The target was Coenzyme Q-binding protein COQ10 START domain-containing protein, from Gammaproteobacteria.

Target sequence: MKVTRSVLVPYDAEEMFDVVNDVSSYPSFVPGCMDATVLESTPETMRATLMIKRAGVSLTLTTNNRLNRPSSIELGLVDGPFRYLSGQWRFEPLGDDGCRVALNLDFAASSLTALVIESMFGRMADEMVDAFVARAEHLYTDEN

Starting nanobody, numbered sequentially along its chain: EVQLVESGGGLVQAGGSLRLSCVASGITIEDHSMAWYRQPPGNERDWVATIMPSGTYYADSVKGRFTVSRDNAKNTLYLQMNSLEPEDTATYYCWDAYDFIWGQGTLVTVSS

Folding the sequences together gives this model.
Amino acid sequence: MKVTRSVLVPYDAEEMFDVVNDVSSYPSFVPGCMDATVLESTPETMRATLMIKRAGVSLTLTTNNRLNRPSSIELGLVDGPFRYLSGQWRFEPLGDDGCRVALNLDFAASSLTALVIESMFGRMADEMVDAFVARAEHLYTDEN
Amino acid sequence: EVQLVESGGGLVQAGGSLRLSCVASGITIEDHSMAWYRQPPGNERDWVATIMPSGTYYADSVKGRFTVSRDNAKNTLYLQMNSLEPEDTATYYCWDAYDFIWGQGTLVTVSS
């Protein structure tokens, strides 16, 4: 399954990168994210385990992300109920004040109910884009 | 220098077998999520098989014919390919999803 999402936002690439890379805060604003445990965080690496539960479906996913702040986050599958998972966040500057936020994700579930898991995870991944935009509005508009 | 080097590609008749190797140097691949991909001539790269701590997984087109494995002592990932078909003709790449490293590829050609 492939998810491709792109939006234009009035926040710069550094601001949007930092929202997406703030994995420990995901349970407070990402719908369906029940827990986020950061295993390693450096300027070049974000490794974390997410527990996701929506509509009676749950999964635990561990990723190792390669960071190129502010431009991109590459997603690598460490472990989870997927036969494969890869993807990338991109943050492309638009003038001084905004950027294009893009998600490209490619995955296939490994469970006996693969179609259900893929449908749920695909919808959640699409909704994460909207959740990050709303989070940025909360963080960067409300601070003034 | 960190790299992945594939070998074992070549020309084989349909129904034959090959074993591909991917030797890692400069890193240890034990317990890493590793995968094989293939790029058929003139086509996009397709996923073939994954090995991760929780298990092994295969594309439907190769399930039952291909086996992914690793030898931690040799720091090497393998792809055993049996019952090869002309549709398996591609350049095969190994991928370390933990370190974000691709190999250079090894060409497999299956003749009818």
């Amino acid at each position: 399954m492939k998810v491709t999402r792109s939006v234009l936002v009035p926040y710069d690439a550094e601001e949007m990168f930092d929202v997406v890379n703030d994995v420990s805060s995901y349970p407070s604003f990402v719908p369906g994210c029940m827990d986020a445990t950061v295993l390693e965080s450096t300027p070049e690496t974000m490794r974390a385990t997410l527990m996701i539960k929506r509509a009676g479906v749950s999964l635990t996913l561990t990723t190792n992300n390669r960071l190129n702040r502010p431009s991109s986050i590459e997603l690598g599958l460490v472990d989870g109920p997927f036969r494969y998972l890869s993807g990338q966040w991109r943050f492309e500057p638009l003038g001084d004040d905004g950027c294009r936020v893009a998600l490209n994700l490619d995955f296939a579930a490994s469970s006996l109910t693969a179609l259900v898991i893929e449908s749920m995870f695909g919808r959640m991944a699409d909704e994460m884009v909207d959740a990050f935009v709303a989070r940025a509005e909360h963080l960067y508009t409300d601070e003034n | 220098e960190v790299q992945l080097v594939e070998s074992g590609g070549g020309l084989v008749q349909a129904g034959g077998s090959l074993r591909l190797s991917c030797v890692a140097s400069g890193i240890t691949i034990e317990d890493h999520s590793m995968a094989w991909y293939r790029q058929p001539p003139g086509n996009e790269r397709d996923w073939v098989a994954t090995i991760m701590p929780s298990g092994t997984y295969y594309a439907d087109s190769v399930k039952g014919r291909f086996t992914v494995s690793r030898d931690n002592a040799k720091n090497t990932l393998y792809l055993q390919m049996n019952s090869l078909e002309p549709e398996d003709t591609a350049t095969y790449y190994c991928w370390d999803a933990y370190d974000f490293i691709w190999g250079q590829g090894t060409l497999v050609t299956v003749s009818s």

Nothing was measured in the laboratory: all structures and effects on binding were computed predictions.

The first round put arginine in place of the nanobody's Phe100, a CDR3 residue that lay against the target's Asn64, Asn65, Arg66, Glu74, Leu75 and Gly76. The variant was predicted to bind worse, and the starting design remained the template. No reliable pose emerged. A flexible, charged chain was probably a poor substitute for a flat ring on this stretch of sheet.

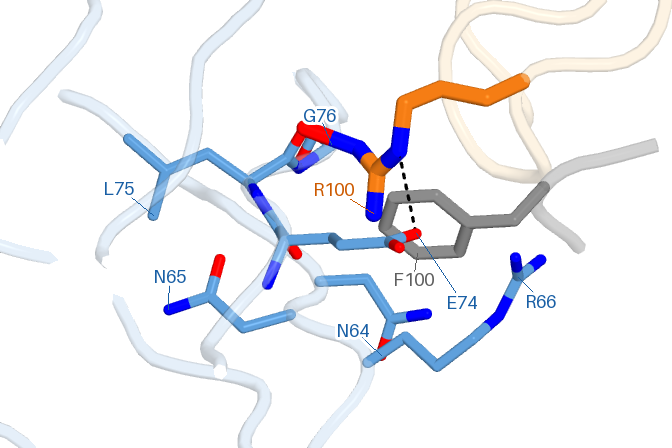
Arginine in place of Phe100 near target residues Asn64 to Arg66 and Glu74 to Gly76, with the old side chain gray, the new one orange and the target's residues blue. The close-ups each come from a single predicted structure, whose polar contacts are dashed; some don't hold up in repeat predictions, and the text doesn't count them.

Round two tried tyrosine in place of Ala97, also in CDR3, which only grazed the target's Asn64, Gly76 and Leu77. This design was predicted to bind better and became the template. The ring settled against Gly76 and Leu77, although the binder's Tyr98 lost its hydrogen bond to the target's Arg47. Glycine has no side chain, so Gly76 likely left a hollow that alanine could not fill.

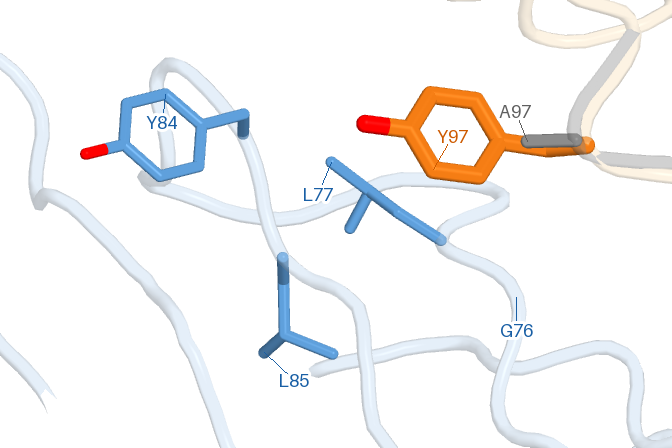
Tyrosine in place of Ala97, with the target's Gly76, Leu77, Tyr84 and Leu85.

Next came arginine in place of Tyr58 and aspartate in place of Tyr98. Tyr58, in CDR2, brushed the target's Arg83, while Tyr98 rested on its Arg47 and Val78. Predicted binding was worse, so neither mutation was kept. Asp98 formed a salt bridge with Arg47 but gave up the ring's packing, Arg58 stayed peripheral, and the binder's Pro53 came away from the target's Asp79. An exposed ion pair may not have repaid the lost contact.

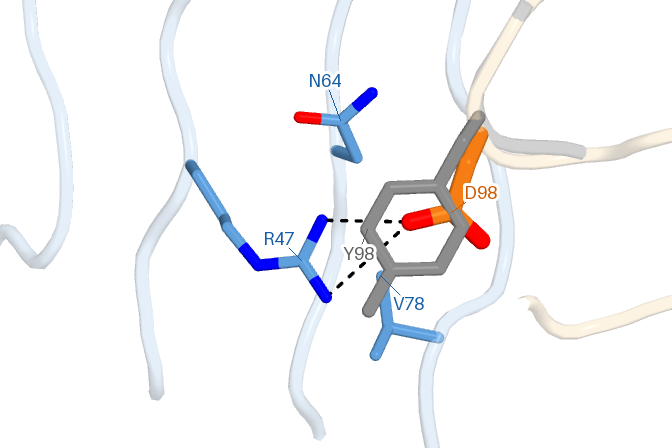
Aspartate in place of Tyr98, with the target's Arg47, Asn64 and Val78.

Round four combined leucine in place of Pro53, which met the target's Asp79 from CDR2, with serine in place of Phe100, the ring spanning two target strands. The pair was predicted to bind far worse and was dropped. No dependable complex was modelled. Serine could have covered little of the ring's footprint, though leucine may also have contributed.

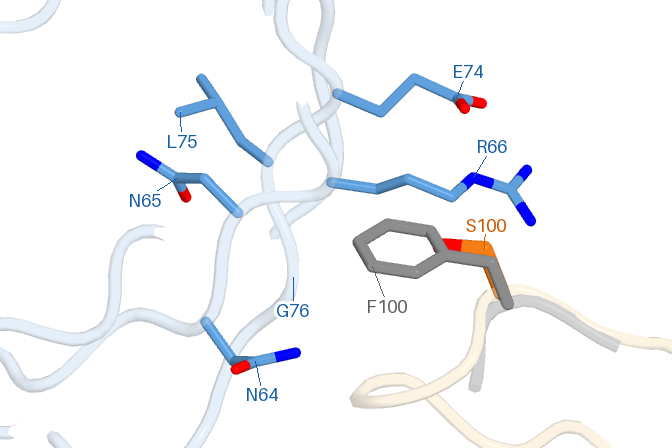
Serine in place of Phe100, overlaid on the template's pose beside the target's Asn64 to Arg66 and Glu74 to Gly76.

Leucine in place of Tyr97 then altered the side chain covering the target's Gly76 and Leu77. This lone mutation was predicted to bind far worse, leaving the template unchanged. The variant had no convincing pose, which suggested that hydrophobic character alone was insufficient here.

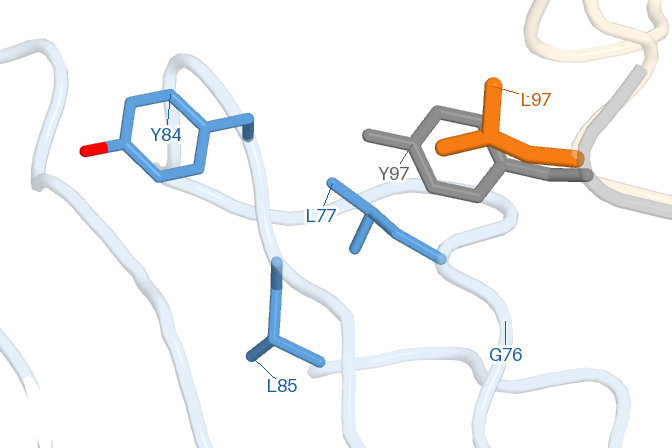
Leucine in place of Tyr97, with the target's Gly76, Leu77, Tyr84 and Leu85.

Round six introduced lysine in place of Pro53, which leaned on the target's Asp79, and tryptophan in place of Tyr58, at the fringe of its Arg83. Together they were predicted to bind better, and both entered the template. Each new side chain made only glancing contact with the same partner as before. Lysine's charge might have complemented Asp79, but the contacts did not explain the gain.

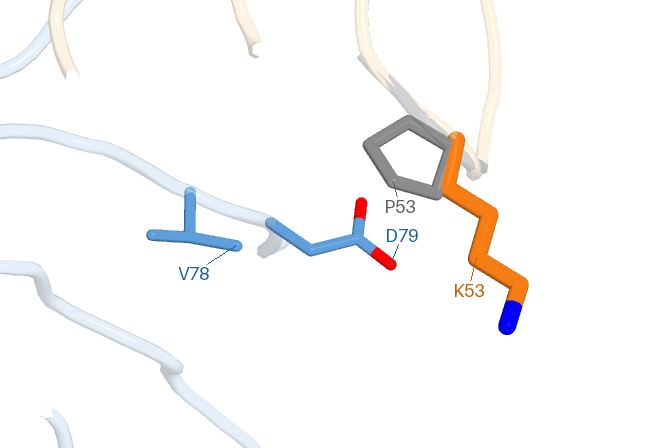
Lysine in place of Pro53, with the target's Val78 and Asp79.

The seventh round placed alanine at Tyr97 and histidine at Phe100, changing both rings that bordered the target's Gly76. The result was predicted to bind far worse and was set aside. Ala97 touched Gly76 but no longer the target's Leu77. His100 hydrogen-bonded to the backbone of the target's Asn64 and packed on Arg66, Glu74 and Leu75, but left Asn65 and Gly76. The added bond apparently could not offset the smaller covered surface.

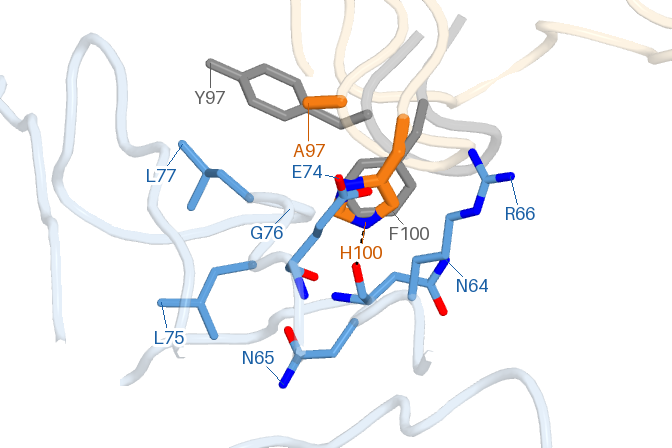
Histidine in place of Phe100 and alanine in place of Tyr97, with the target's Asn64 to Arg66 and Glu74 to Leu77.

Round eight tested phenylalanine in place of Ser33 and aspartate in place of Tyr97. From CDR1, Ser33 hydrogen-bonded to the backbone of the target's Leu77 and touched Val78, while Tyr97 covered Gly76 and Leu77. Binding was predicted to be far worse, and the template stood. No pose could be trusted. Phenylalanine could not supply serine's hydrogen bond, and aspartate would have put a charge where a ring had packed; either might have been responsible.

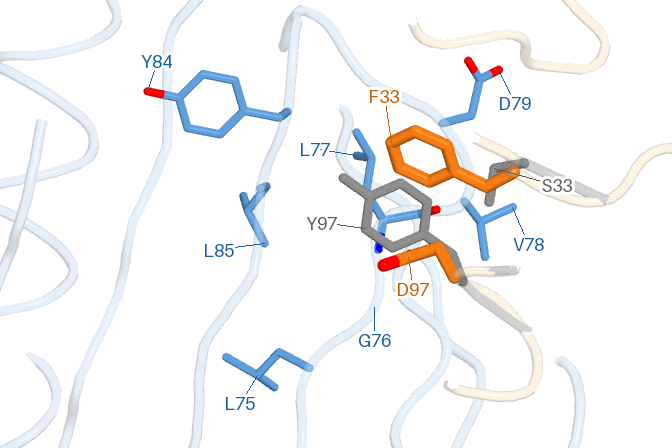
Aspartate in place of Tyr97 and phenylalanine in place of Ser33, overlaid on the template's pose near the target's Leu75 to Asp79.

Two CDR2 mutations followed: alanine in place of Thr50, which hydrogen-bonded to the backbone of the target's Arg83, and arginine in place of Lys53, which skimmed its Asp79. This variant was predicted to bind far worse and went no further. Its placement on the target was uncertain. Because arginine preserved the charge at a marginal contact, the missing threonine hydroxyl was the likelier cause, though it was never tested alone.

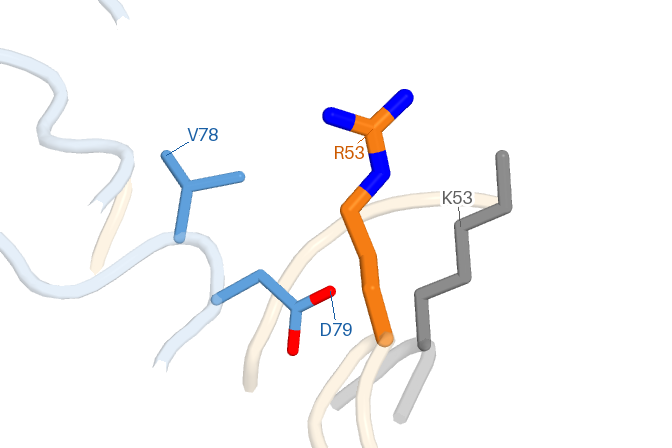
Arginine in place of Lys53, overlaid on the template's pose beside the target's Val78 and Asp79.

Round ten used isoleucine in place of Met52, which lay on the target's Leu77 and Asp79, and phenylalanine in place of Tyr57, which lay on its Arg83 and Ser110. The design was predicted to bind about as well as the template, which was retained. Ile52 kept only Leu77, Phe57 kept both partners, and the binder's Ser33 gained a hydrogen bond to the backbone of the target's Val78. The hydroxyl of Tyr57 seemed dispensable.

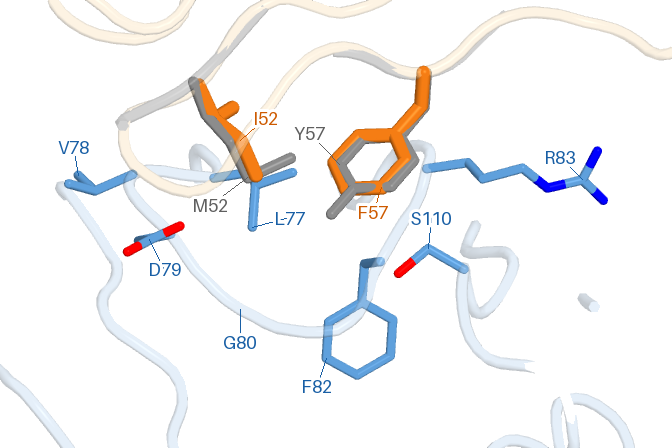
Isoleucine in place of Met52 and phenylalanine in place of Tyr57, with the target's Leu77 to Gly80, Arg83 and Ser110.

Valine in place of Phe100 came next, at the contact with the target's Asn64 to Arg66 and Glu74 to Gly76. It was predicted to bind far worse and was discarded. The model found no secure pose, presumably because a short, branched side chain could not span both strands.

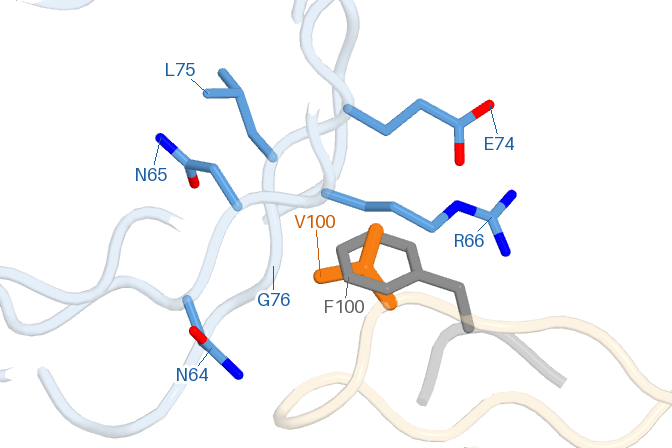
Valine in place of Phe100, with the target's Asn64 to Arg66 and Glu74 to Gly76.

Round twelve paired aspartate in place of Ser33 with leucine in place of Tyr97; both original residues contacted the target's Leu77. Far worse binding was predicted, and the template was kept. Again the pose was unresolved. Leu97 had done similar harm alone, so little could be inferred about Asp33.

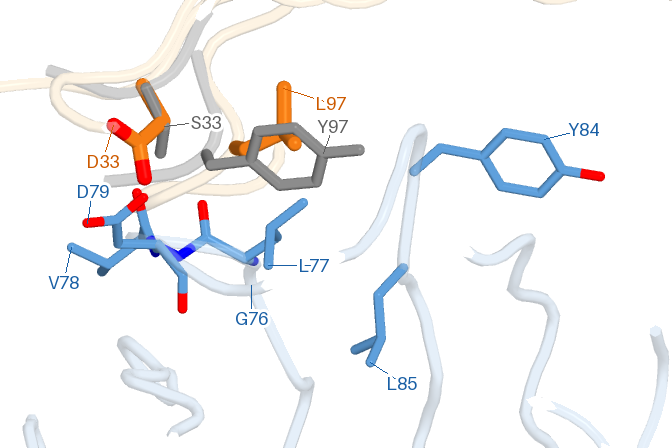
Leucine in place of Tyr97 and aspartate in place of Ser33, overlaid on the template's pose near the target's Gly76 to Asp79.

Phenylalanine in place of Tyr97 removed just the hydroxyl from the ring over the target's Gly76 and Leu77. The variant was predicted to bind far worse and was not adopted. Phe97 packed on the target's Leu77 and Tyr84, leaving Gly76, while the binder's Ser33 gained a bond to the backbone of Val78. The hydroxyl may have held the ring in position.

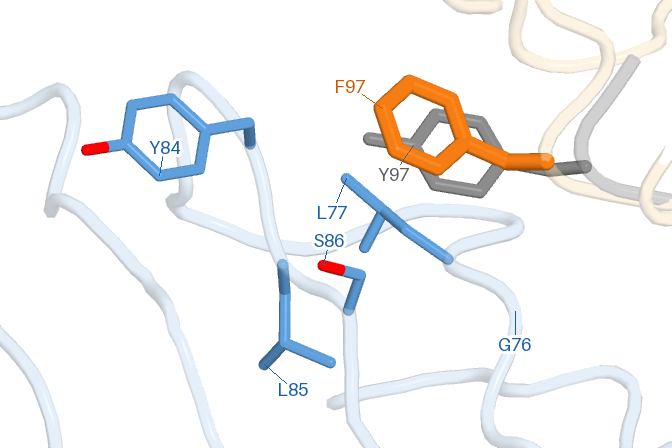
Phenylalanine in place of Tyr97, with the target's Gly76, Leu77 and Tyr84 to Ser86.

Round fourteen put tryptophan in place of both Tyr57, against the target's Arg83 and Ser110, and Phe100, across the strands bearing its Arg66 and Leu75. The double mutant was predicted to bind far worse, so the template stayed. It lacked a credible pose. The larger ring may have crowded either site.

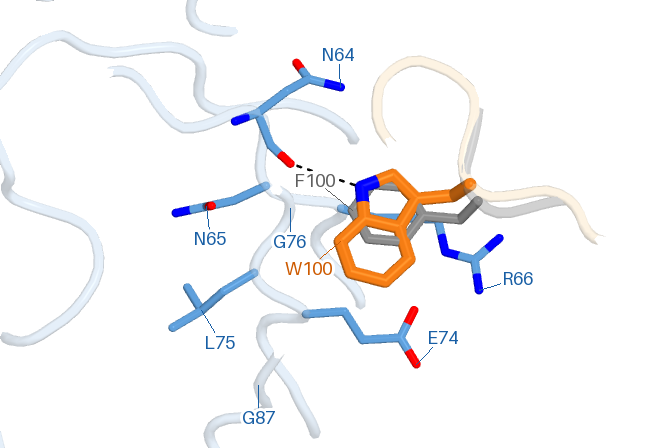
Tryptophan in place of Phe100, with the target's Asn64 to Arg66, Glu74 to Gly76 and Gly87.

Then came asparagine in place of His32, a CDR1 residue with no persistent target contact, and alanine in place of Tyr97, over the target's Gly76 and Leu77. This combination was predicted to bind far worse and was abandoned. Asn32 also made no lasting contact, and Ala97 scarcely reached the two target residues. In keeping with round two, the absent ring was the probable cause.

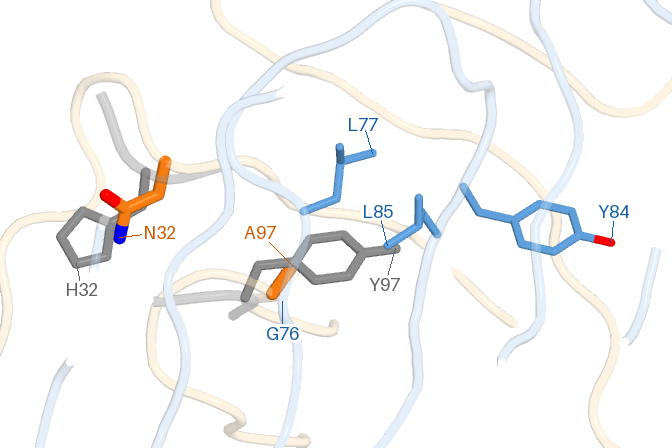
Alanine in place of Tyr97 and asparagine in place of His32, with the target's Gly76, Leu77, Tyr84 and Leu85.

Round sixteen brought arginine in place of Tyr57, which packed on the target's Arg83 and Ser110, and glycine in place of Asp99, a CDR3 residue just within reach of its Arg66. The design was predicted to bind better and became the template. Arg57 kept the packing and added hydrogen bonds to Ser110 and the backbone of the target's Gly80. Gly99 bonded through its own backbone to Arg66, and the binder's Trp47 gained a bond to the backbone of Arg83. The binder's Tyr98 lost its backbone bond to the target's Asn64, and Phe100 no longer packed on that residue. Arginine's reach and glycine's flexibility could each have helped, but their effects were not separated.

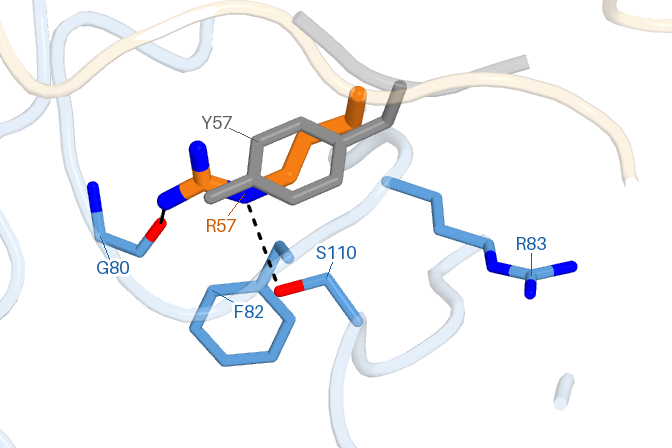
Arginine in place of Tyr57, with the target's Gly80, Phe82, Arg83 and Ser110.

This design, carrying Lys53, Arg57, Trp58, Tyr97 and Gly99, was the best overall. It had a confidently modelled interface and was predicted to bind far better than the starting nanobody.

Final sequence: EVQLVESGGGLVQAGGSLRLSCVASGITIEDHSMAWYRQPPGNERDWVATIMKSGTRWADSVKGRFTVSRDNAKNTLYLQMNSLEPEDTATYYCWDYYGFIWGQGTLVTVSS

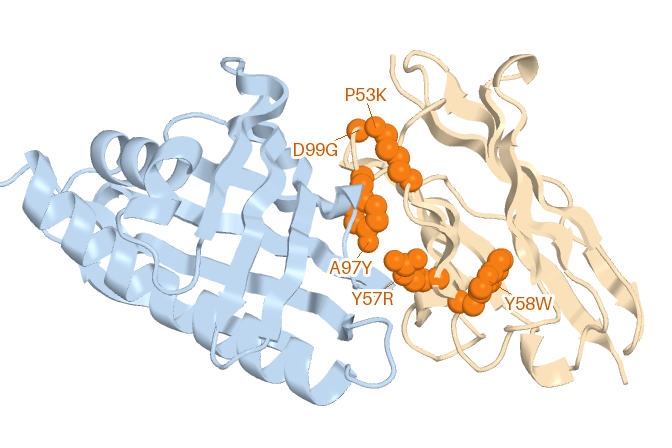
The final complex, with the target pale blue, the binder pale orange and side chains that differ from the start shown as orange spheres.

Above all, the predictions favored two particular CDR3 rings on the target's sheet. Position 97 needed tyrosine, which covered Gly76 and Leu77 and, in the final design, hydrogen-bonded to the backbone of the target's Leu85, a possible reason why phenylalanine could not replace it. Position 100 needed phenylalanine, lying across the strands around the target's Arg66 and Leu75. The binder's Tyr98 added packing on the target's Arg47, Asn64 and Val78.

Around these rings, the preferred design relied largely on polar contacts. The binder's Ser33 bonded to the backbone of the target's Leu77, and Ser54 to its Asp79. The binder's Trp47 and Thr50 held the backbone of the target's Arg83, while Asp60 paired with its charge. Arginine at 57, reaching the target's loops, was favored together with glycine at 99, as was lysine at 53 with tryptophan at 58. The predictions argued against shrinking or charging the side chains at 97 and 100, or assuming that a similar ring would serve. More tentatively, they discouraged removing the hydroxyls at 33 and 50 or trading the packing of Tyr98 for a salt bridge.